Nanobody substitutions at the surface of a Catenuloplanes carboxylesterase

The target was a pimeloyl-ACP methyl ester carboxylesterase from Catenuloplanes, possibly one domain of it. Its site combined helices and loops, with hydrophobic side chains and prolines flanked by charges.

The target sequence: MSRLPVWFEARGAGPVIIFPCRTRKEHADLAERLADRFRVVRYLPRHVTGIDAPEGDAEDWVTWEEQEDGPAFWGGKPIEDFPVELEVADLHRVADEAGAARFVLAGYSGTAALAAFLAPLTPRAAGLLAGGFPILGSKEYWMGSAEGARLAYLTAGLRALADNAFATALMYRAWHDRDDRPALTALPGPKIVWYGANDGEPGCLLHESRPGIRLARRLRETRAELEACGVTVLELPGLDHLSVQAAPDTVAARLRVLLAGRTW

The starting nanobody: EVQLVESGGGLVQAGGSLGLSCSASGLISSILFTGWYRQAPGKQREFVARIFSKGGTNYADTVKGRFTISRDNAKNTVYLQMNSLKPEDTAVYYCSSVTLSMKQYWGQGTLVTVSS

Structure prediction before any mutation:
């Protein structure tokens, strides 16, 4: 009762894949398509406000009642740094509830960033499945983007979204000094990155409204470095940032081939 | 600020053993994990083994069963015991720590040469 509840949902059986999510719907379609071979877990991290997101169209929104122990305030104090120990402890609790000693972390876009940030920070992470995020790219850019989003949300009176953006900015601030190349080599199991070939091209509506986001270009530029770290890099022809999310059959088919026969 | 000093490198024949040490000083209470990485000539730096302050270890597949990482908290020192050494293990071995504030620190490296 004195700690934040950790919402999670598990499907299937087999090696465990864990998706940090921002809503209860996020990654559900991909998880369903992987559940015949894997035990797929989706959970809401504590820095995601409104773990009881409303039903319907509002499910992609996090709702936060103003409280001293919200994501911007842990234990009645404003946070100054991303709460790594608390986030890792929640992840371990979810893994324990799912019966997993080891797990692969997975995500897309912002949740791929969170998965890539967390995976090297626990001995229980066996691998990483990260779509639509340039892991080896500049974290300062993303930190600035999150700070800008926070200010916009505060101006619009959207406190819960502002608190999430603040926690995200703190995550990137914590991350920017880490050399991700040796961090990725510390993950012994599958490491897969995917992206739409047109991610960041004209006509990619959501993420290309922000200057400097060119996800496919960034991933192509760093492909050789990723591969040297044991990462398999998948470029998906004809898709952009949003249409990859709308193509769970395509993503699942590629992941099932690459993960065939793998255990962790 | 964390400072890391490696020691124990040297020349050893294939099949032999060698122990490396990594002594930590400074703000050591903030360390999340300490690990060993290695870089052979012309190759990228690669992970070897790591040990978390709260427990838990990870090993690269290429060293499992041959190398053991351990920690002596009283000495603030992390050890890498390397057994059944192969010429392929020849590299400069680096100690690295990551802190709770996500700062990453590196030692200067110690050369291990495994002769046939």
């Amino acid at each position: 009762m004195s700690r934040l509840p950790v919402w999670f949902e598990a499907r299937g059986a087999g090696p465990v894949i864990i998706f940090p999510c921002r809503t209860r719907k996020e990654h559900a379609d991909l998880a369903e398509r992987l559940a015949d071979r894997f035990r797929v877990v989706r959970y809401l991290p504590r820095h995601v406000t409104g773990i009881d997101a409303p039903e319907g169209d509002a499910e992609d929104w996090v709702t936060w009642e103003e409280q001293e122990d919200g994501p911007a305030f842990w234990g009645g104090k404003p946070i100054e740094d991303f709460p790594v120990e608390l986030e890792v402890a929640d992840l371990h609790r979810v893994a324990d509830e799912a019966g997993a000693a080891r797990f692969v972390l997975a995500g897309y876009s912002g949740t791929a960033a969170l998965a890539a940030f967390l995976a090297p920070l626990t001995p229980r992470a066996a691998g990483l499945l990260a779509g639509g995020f340039p892991i080896l790219g500049s974290k300062e850019y993303w930190m600035g983007s999150a700070e800008g989003a926070r200010l916009a949300y505060l101006t619009a009176g959207l406190r819960a979204l502002a608190d999430n953006a603040f926690a995200t900015a703190l995550m990137y601030r914590a991350w920017h000094d880490r050399d991700d190349r040796p961090a990725l080599t510390a993950l012994p199991g599958p490491k897969i990155v995917w992206y739409g070939a047109n991610d960041g091209e004209p006509g990619c509506l959501l993420h290309e409204s922000r200057p400097g986001i060119r996800l496919a270009r960034r991933l192509r530029e760093t492909r050789a470095e990723l591969e040297a770290c044991g990462v398999t890099v998948l470029e998906l022809p004809g898709l952009d940032h949003l249409s990859v999310q709308a193509a769970p059959d395509t993503v699942a088919a590629r992941l099932r081939v690459l993960l065939a026969g793998r255990t962790w | 600020e964390v400072q890391l000093v490696e020691s124990g490198g040297g020349l050893v024949q294939a099949g032999g053993s060698l122990g490396l040490s990594c002594s930590a000083s400074g703000l050591i209470s903030s360390i999340l994990f300490t690990g060993w990485y290695r870089q052979a000539p012309g190759k990228q730096r690669e992970f070897v083994a790591r040990i978390f302050s709260k427990g838990g270890t990870n090993y690269a597949d290429t060293v499992k069963g041959r190398f053991t990482i351990s920690r002596d908290n009283a000495k603030n020192t992390v050890y890498l015991q390397m057994n059944s050494l192969k010429p392929e293990d020849t590299a400069v071995y680096y100690c690295s720590s990551v802190t709770l504030s996500m700062k990453q620190y590196w030692g200067q490296g110690t050369l291990v040469t495994v002769s046939s």

Numbering runs sequentially along each chain, with no antibody scheme. All structures and outcomes here were computed from predicted interfaces, not measured.

The first mutant combined L100->R and M102->A in the binder's CDR3. L100 lay against target E85, and M102 among target V84, F117, L121 and A174. It was predicted to bind far worse than the start. Its placement was uncertain, but alanine probably left that hydrophobic pocket underfilled.

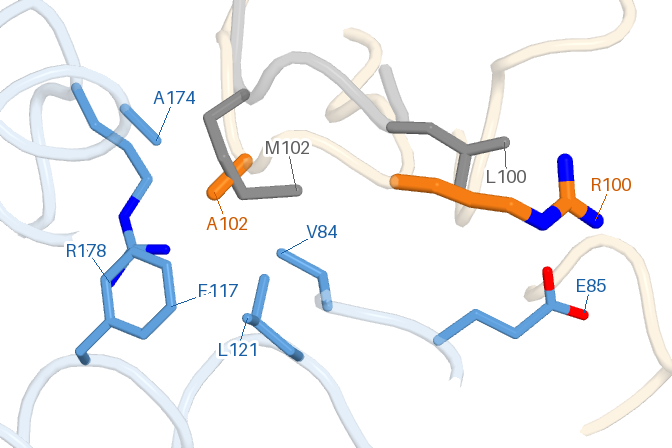
L100->R and M102->A near target E85, V84, F117 and L121, with old side chains gray, new ones orange and target residues blue. Only one of the repeated predictions is pictured each time, with dashes for its possible hydrogen bonds; the text goes by what most predictions agree on, which may be fewer bonds.

Next came F52->I and T57->L in CDR2, where F52 covered target L121, T122 and P123, and T57 grazed P123. The predicted loss was large, with no reliable pose. Isoleucine may have covered that stretch less well than a flat ring.

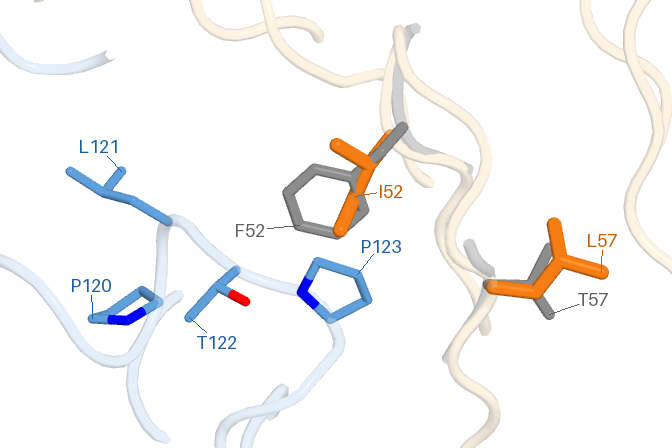
F52->I and T57->L near target L121 to P123, overlaid on the earlier pose.

L100->Q and K103->E changed the binder's neighbor of target E85 and its salt bridge to target D177. This mutant ranked far worse. Its contacts were unresolved, though glutamate facing aspartate would plausibly repel.

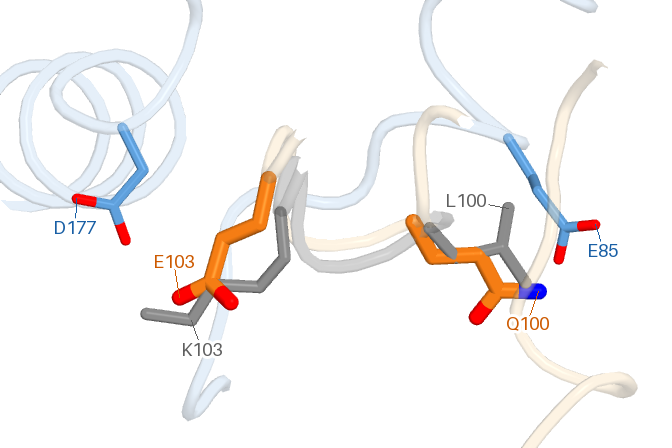
L100->Q and K103->E near target E85 and D177, overlaid on the earlier pose.

L32->A, in CDR1, was paired with F52->I; both original residues touched target L121. The pair was expected to hurt greatly and could not be placed reliably. Shrinking both perhaps left L121 exposed.

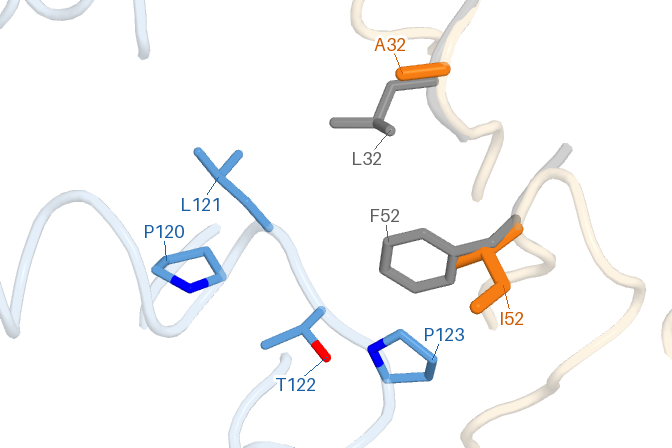
L32->A and F52->I near target L121 to P123, overlaid on the earlier pose.

F52->W and G55->F enlarged the binder's ring over target L121 to P123 and a glycine that skimmed P123. Binding was predicted to weaken sharply. The pose was doubtful, so crowding was only a possible explanation.

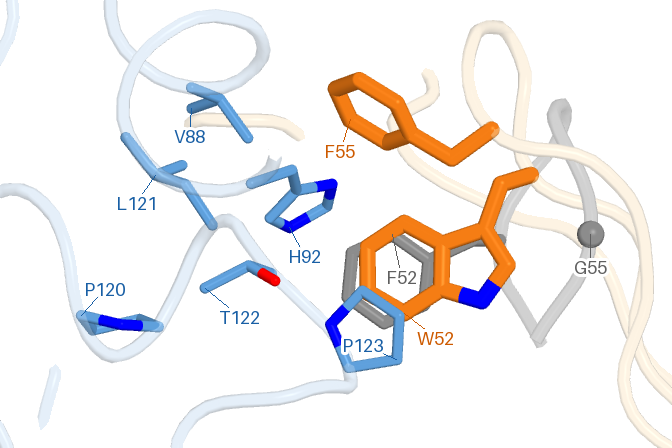
F52->W and G55->F near target H92 and P120 to P123.

L32->N and F52->Y added polar groups to the binder's contacts with target L121. The mutant ranked far worse, without a dependable pose. Burying an amide or hydroxyl against leucine may have been costly.

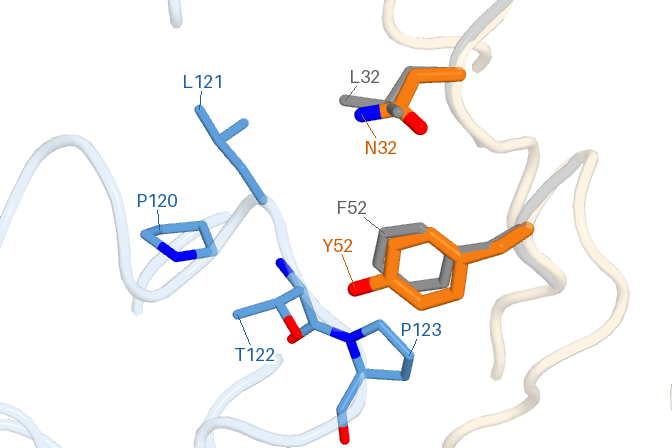
L32->N and F52->Y near target L121 to P123, overlaid on the earlier pose.

R50->K came with G55->S. Binder R50 hydrogen-bonded to the backbone of target P120 and T122, while G55 brushed P123. The mutant was predicted to bind worse, and its placement was unclear. Lysine kept the charge but probably could not span both backbone sites as arginine's branched tip did.

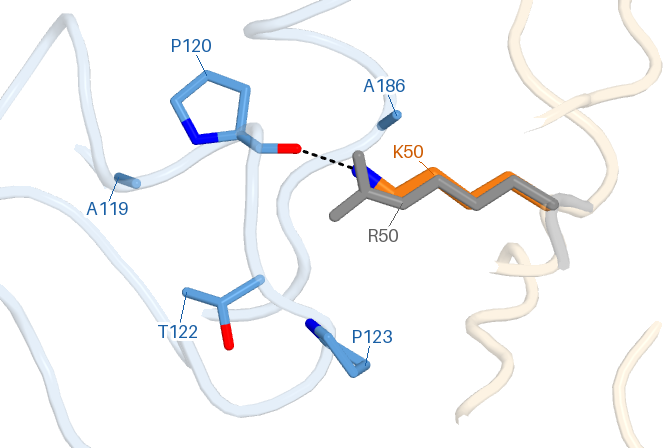
R50->K near target P120, T122 and P123.

R50->F and M102->Y put rings in place of that backbone-binding arginine and the methionine in the target's F117 pocket. A large predicted loss followed, with no trustworthy pose. Phenylalanine cannot supply those hydrogen bonds, and tyrosine may have fitted poorly.

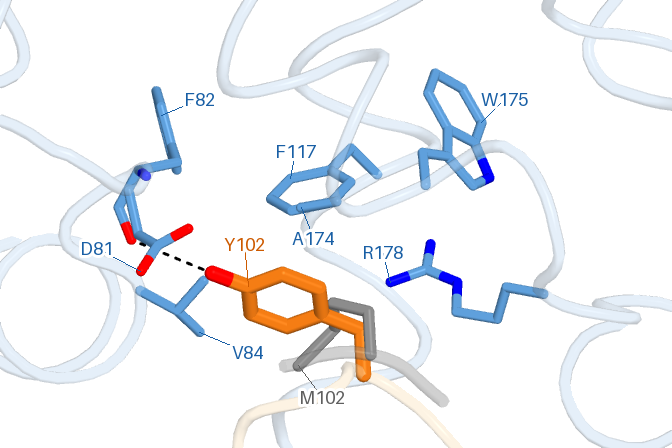
M102->Y near target V84, F117, A174 and W175.

L100->R returned alongside S101->K, replacing the binder's leucine against target E85 and a serine that just reached target A174. This mutant was predicted to bind better and became the best design so far. R100 still lay against E85, and K101 formed a salt bridge with target D81, so positive charge seemed to suit this acidic edge. With arginine tolerated here, M102->A became the likelier cause of the first mutant's loss.

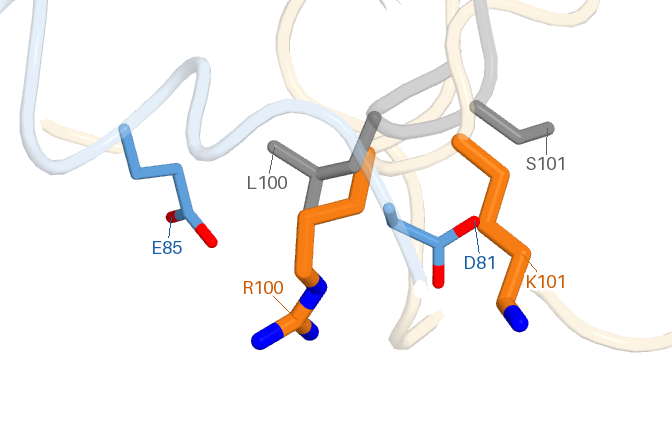
L100->R and S101->K near target D81 and E85.

On that background, I28->T and S30->G altered CDR1 residues with no consistent hold on the target. The ranking was essentially unchanged, and neither was kept. The new residues also stayed clear of the target, which probably explained the indifference.

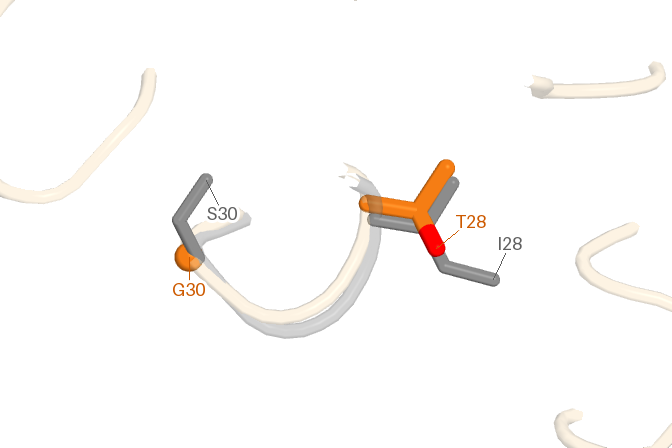
I28->T and S30->G, with no target residue close enough to draw.

G56->I and V98->M followed. Binder G56 only grazed target P123, and V98 made no regular contact. The pair was predicted to strengthen binding, and both were carried forward. I56 rested on P123 and M98 on target R178, suggesting that larger nonpolar side chains filled unused space. Hydrogen bonds also appeared from binder Q44 to the target's E225 backbone, and from binder Q104's backbone to target D177. Neither substitution could be credited alone.

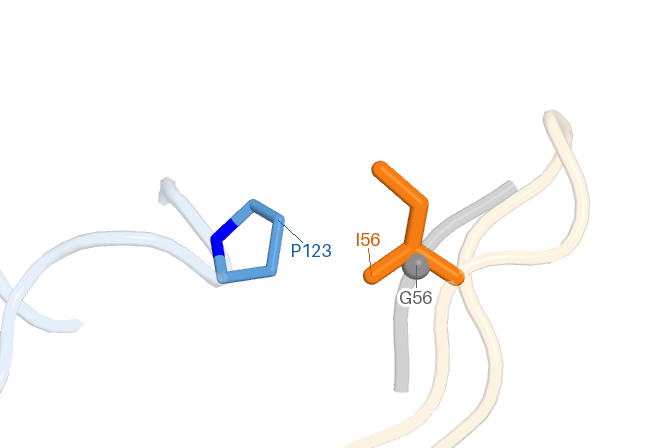
G56->I near target P123.

F52->R and R100->Y replaced the binder's ring over target L121 to P123 and its arginine, by now salt-bridged to target E85. This ranked far worse than the best design so far. No pose was convincing, but charge on a nonpolar patch and a forfeited salt bridge could each have contributed.

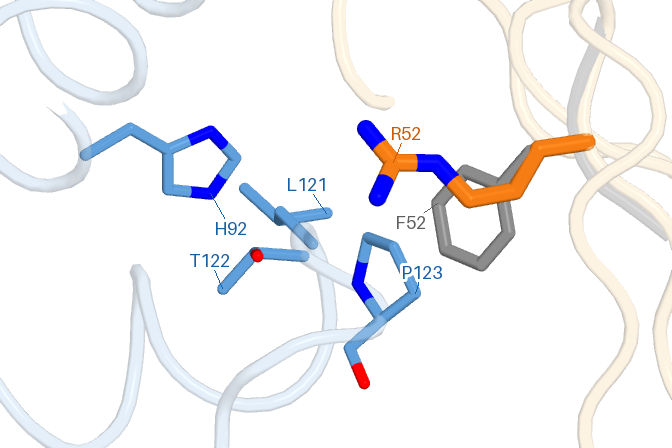
F52->R near target H92 and L121 to P123, overlaid on the earlier pose.

I56->G and M102->A trimmed the binder's contacts with target P123 and with the pocket of V84, F117, L121 and A174. They were expected to hurt badly. G56 scarcely reached P123, and A102 retained only F117. Binder L32 and M98 now met target L121, while Q44 lost its contact with target A228 and Q104 its bond to D177. The emptied pocket probably mattered, though this also undid a substitution from the preceding gain.

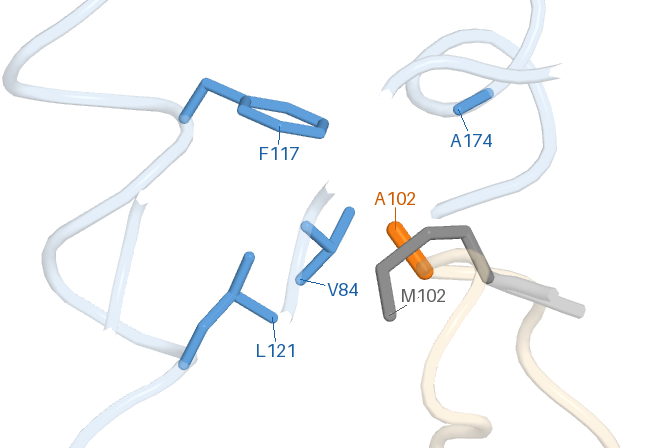
M102->A near target V84, F117, L121 and A174.

F52->L and M102->R changed the binder residues over target P123 and inside the F117 pocket. The mutant was predicted to bind far worse and had no settled position. Arginine would have brought charge into a hydrophobic hollow, while leucine lacked the ring's breadth.

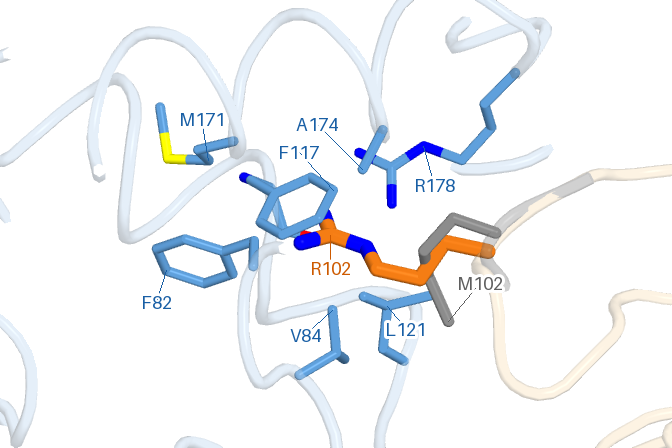
M102->R near target V84, F117, L121 and A174, overlaid on the earlier pose.

F33->I and F52->P removed two binder rings, one brushing target P120 and L121, the other covering L121 to P123. The result was a steep predicted loss with an uncertain pose. Proline may have both reduced coverage and distorted CDR2.

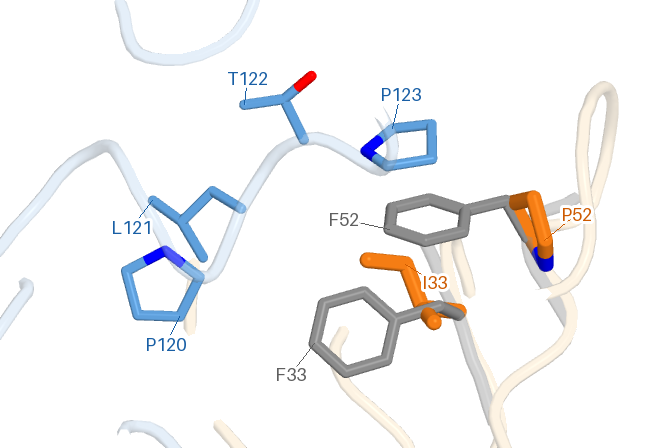
F33->I and F52->P near target P120 to P123, overlaid on the earlier pose.

S30->G was then tried with K54->E. Neither binder residue held the target steadily, although K54 had salt-bridged target E85 in the starting design. The mutant ranked better and became the best design so far. G30 remained out of contact, E54 lightly touched target P123, and binder Q44 lost its bond to E225. These contacts did not explain the gain. S30->G had appeared in a neutral pair, pointing tentatively to K54->E.

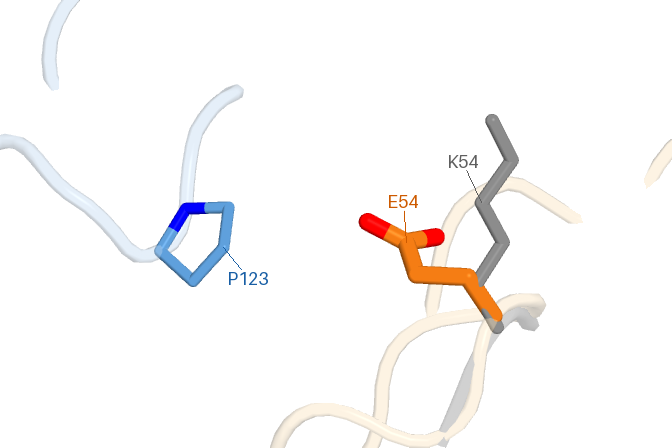
K54->E near target P123.

F33->Y and R100->F changed the binder's light contact with target P120 and L121 and its salt bridge to E85. They were predicted to weaken binding greatly. Y33 skimmed only P120, and F100 lay against E85 without pairing its charge. The lost bridge may have contributed, but leucine had served here without one, so ring shape or Y33's hydroxyl could also have mattered.

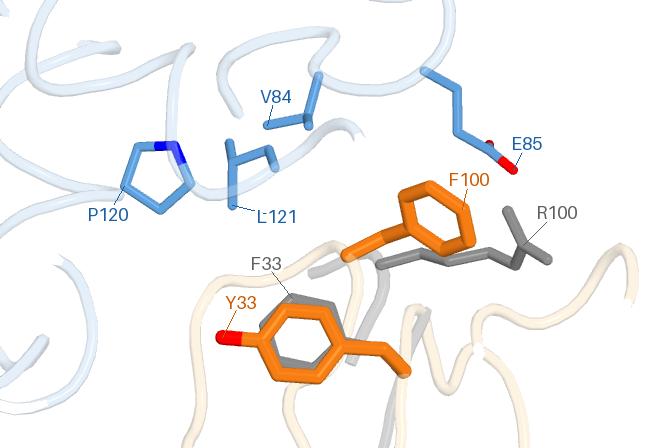
F33->Y and R100->F near target V84, E85, P120 and L121.

The best design overall carried S30->G, K54->E, G56->I, V98->M, L100->R and S101->K. It ranked far better than the start, with a confidently predicted interface.

Its sequence: EVQLVESGGGLVQAGGSLGLSCSASGLISGILFTGWYRQAPGKQREFVARIFSEGITNYADTVKGRFTISRDNAKNTVYLQMNSLKPEDTAVYYCSSMTRKMKQYWGQGTLVTVSS

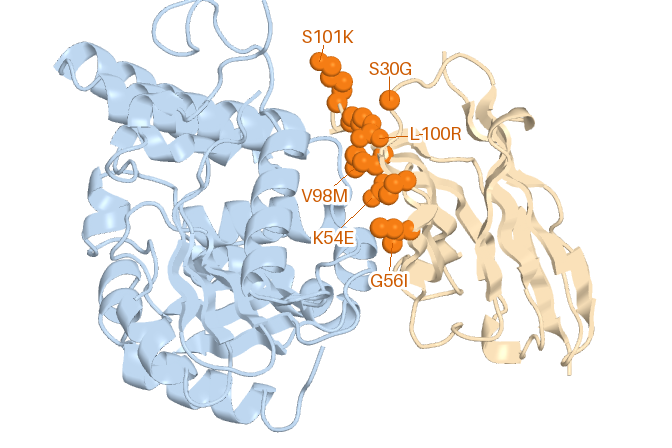
The final complex, with the target pale blue, the binder pale orange and side chains differing from the start as orange spheres.

So what did this target want? Substitutions always came in pairs, so preferences at single positions remained inferences. The predictions favored a flexible hydrophobic methionine at binder position 102, filling the target's V84, F117, L121 and A174 pocket. They favored phenylalanine at 52 over target L121 to P123, with R50 and N58 hydrogen-bonding to that stretch's backbone, and nonpolar bulk at 56 and 98 against target P123 and R178.

Along the acidic edge, they favored binder R100, K101 and K103, facing target E85, D81 and D177. Framework contacts, never varied, completed the interface: binder Y37, R45 and W106 against target P182, and F47 against T185 and A186. The predictions argued against replacing F52 or R50, putting a small, aromatic or charged side chain at 102, placing a ring at 100, or reversing the charge at 103.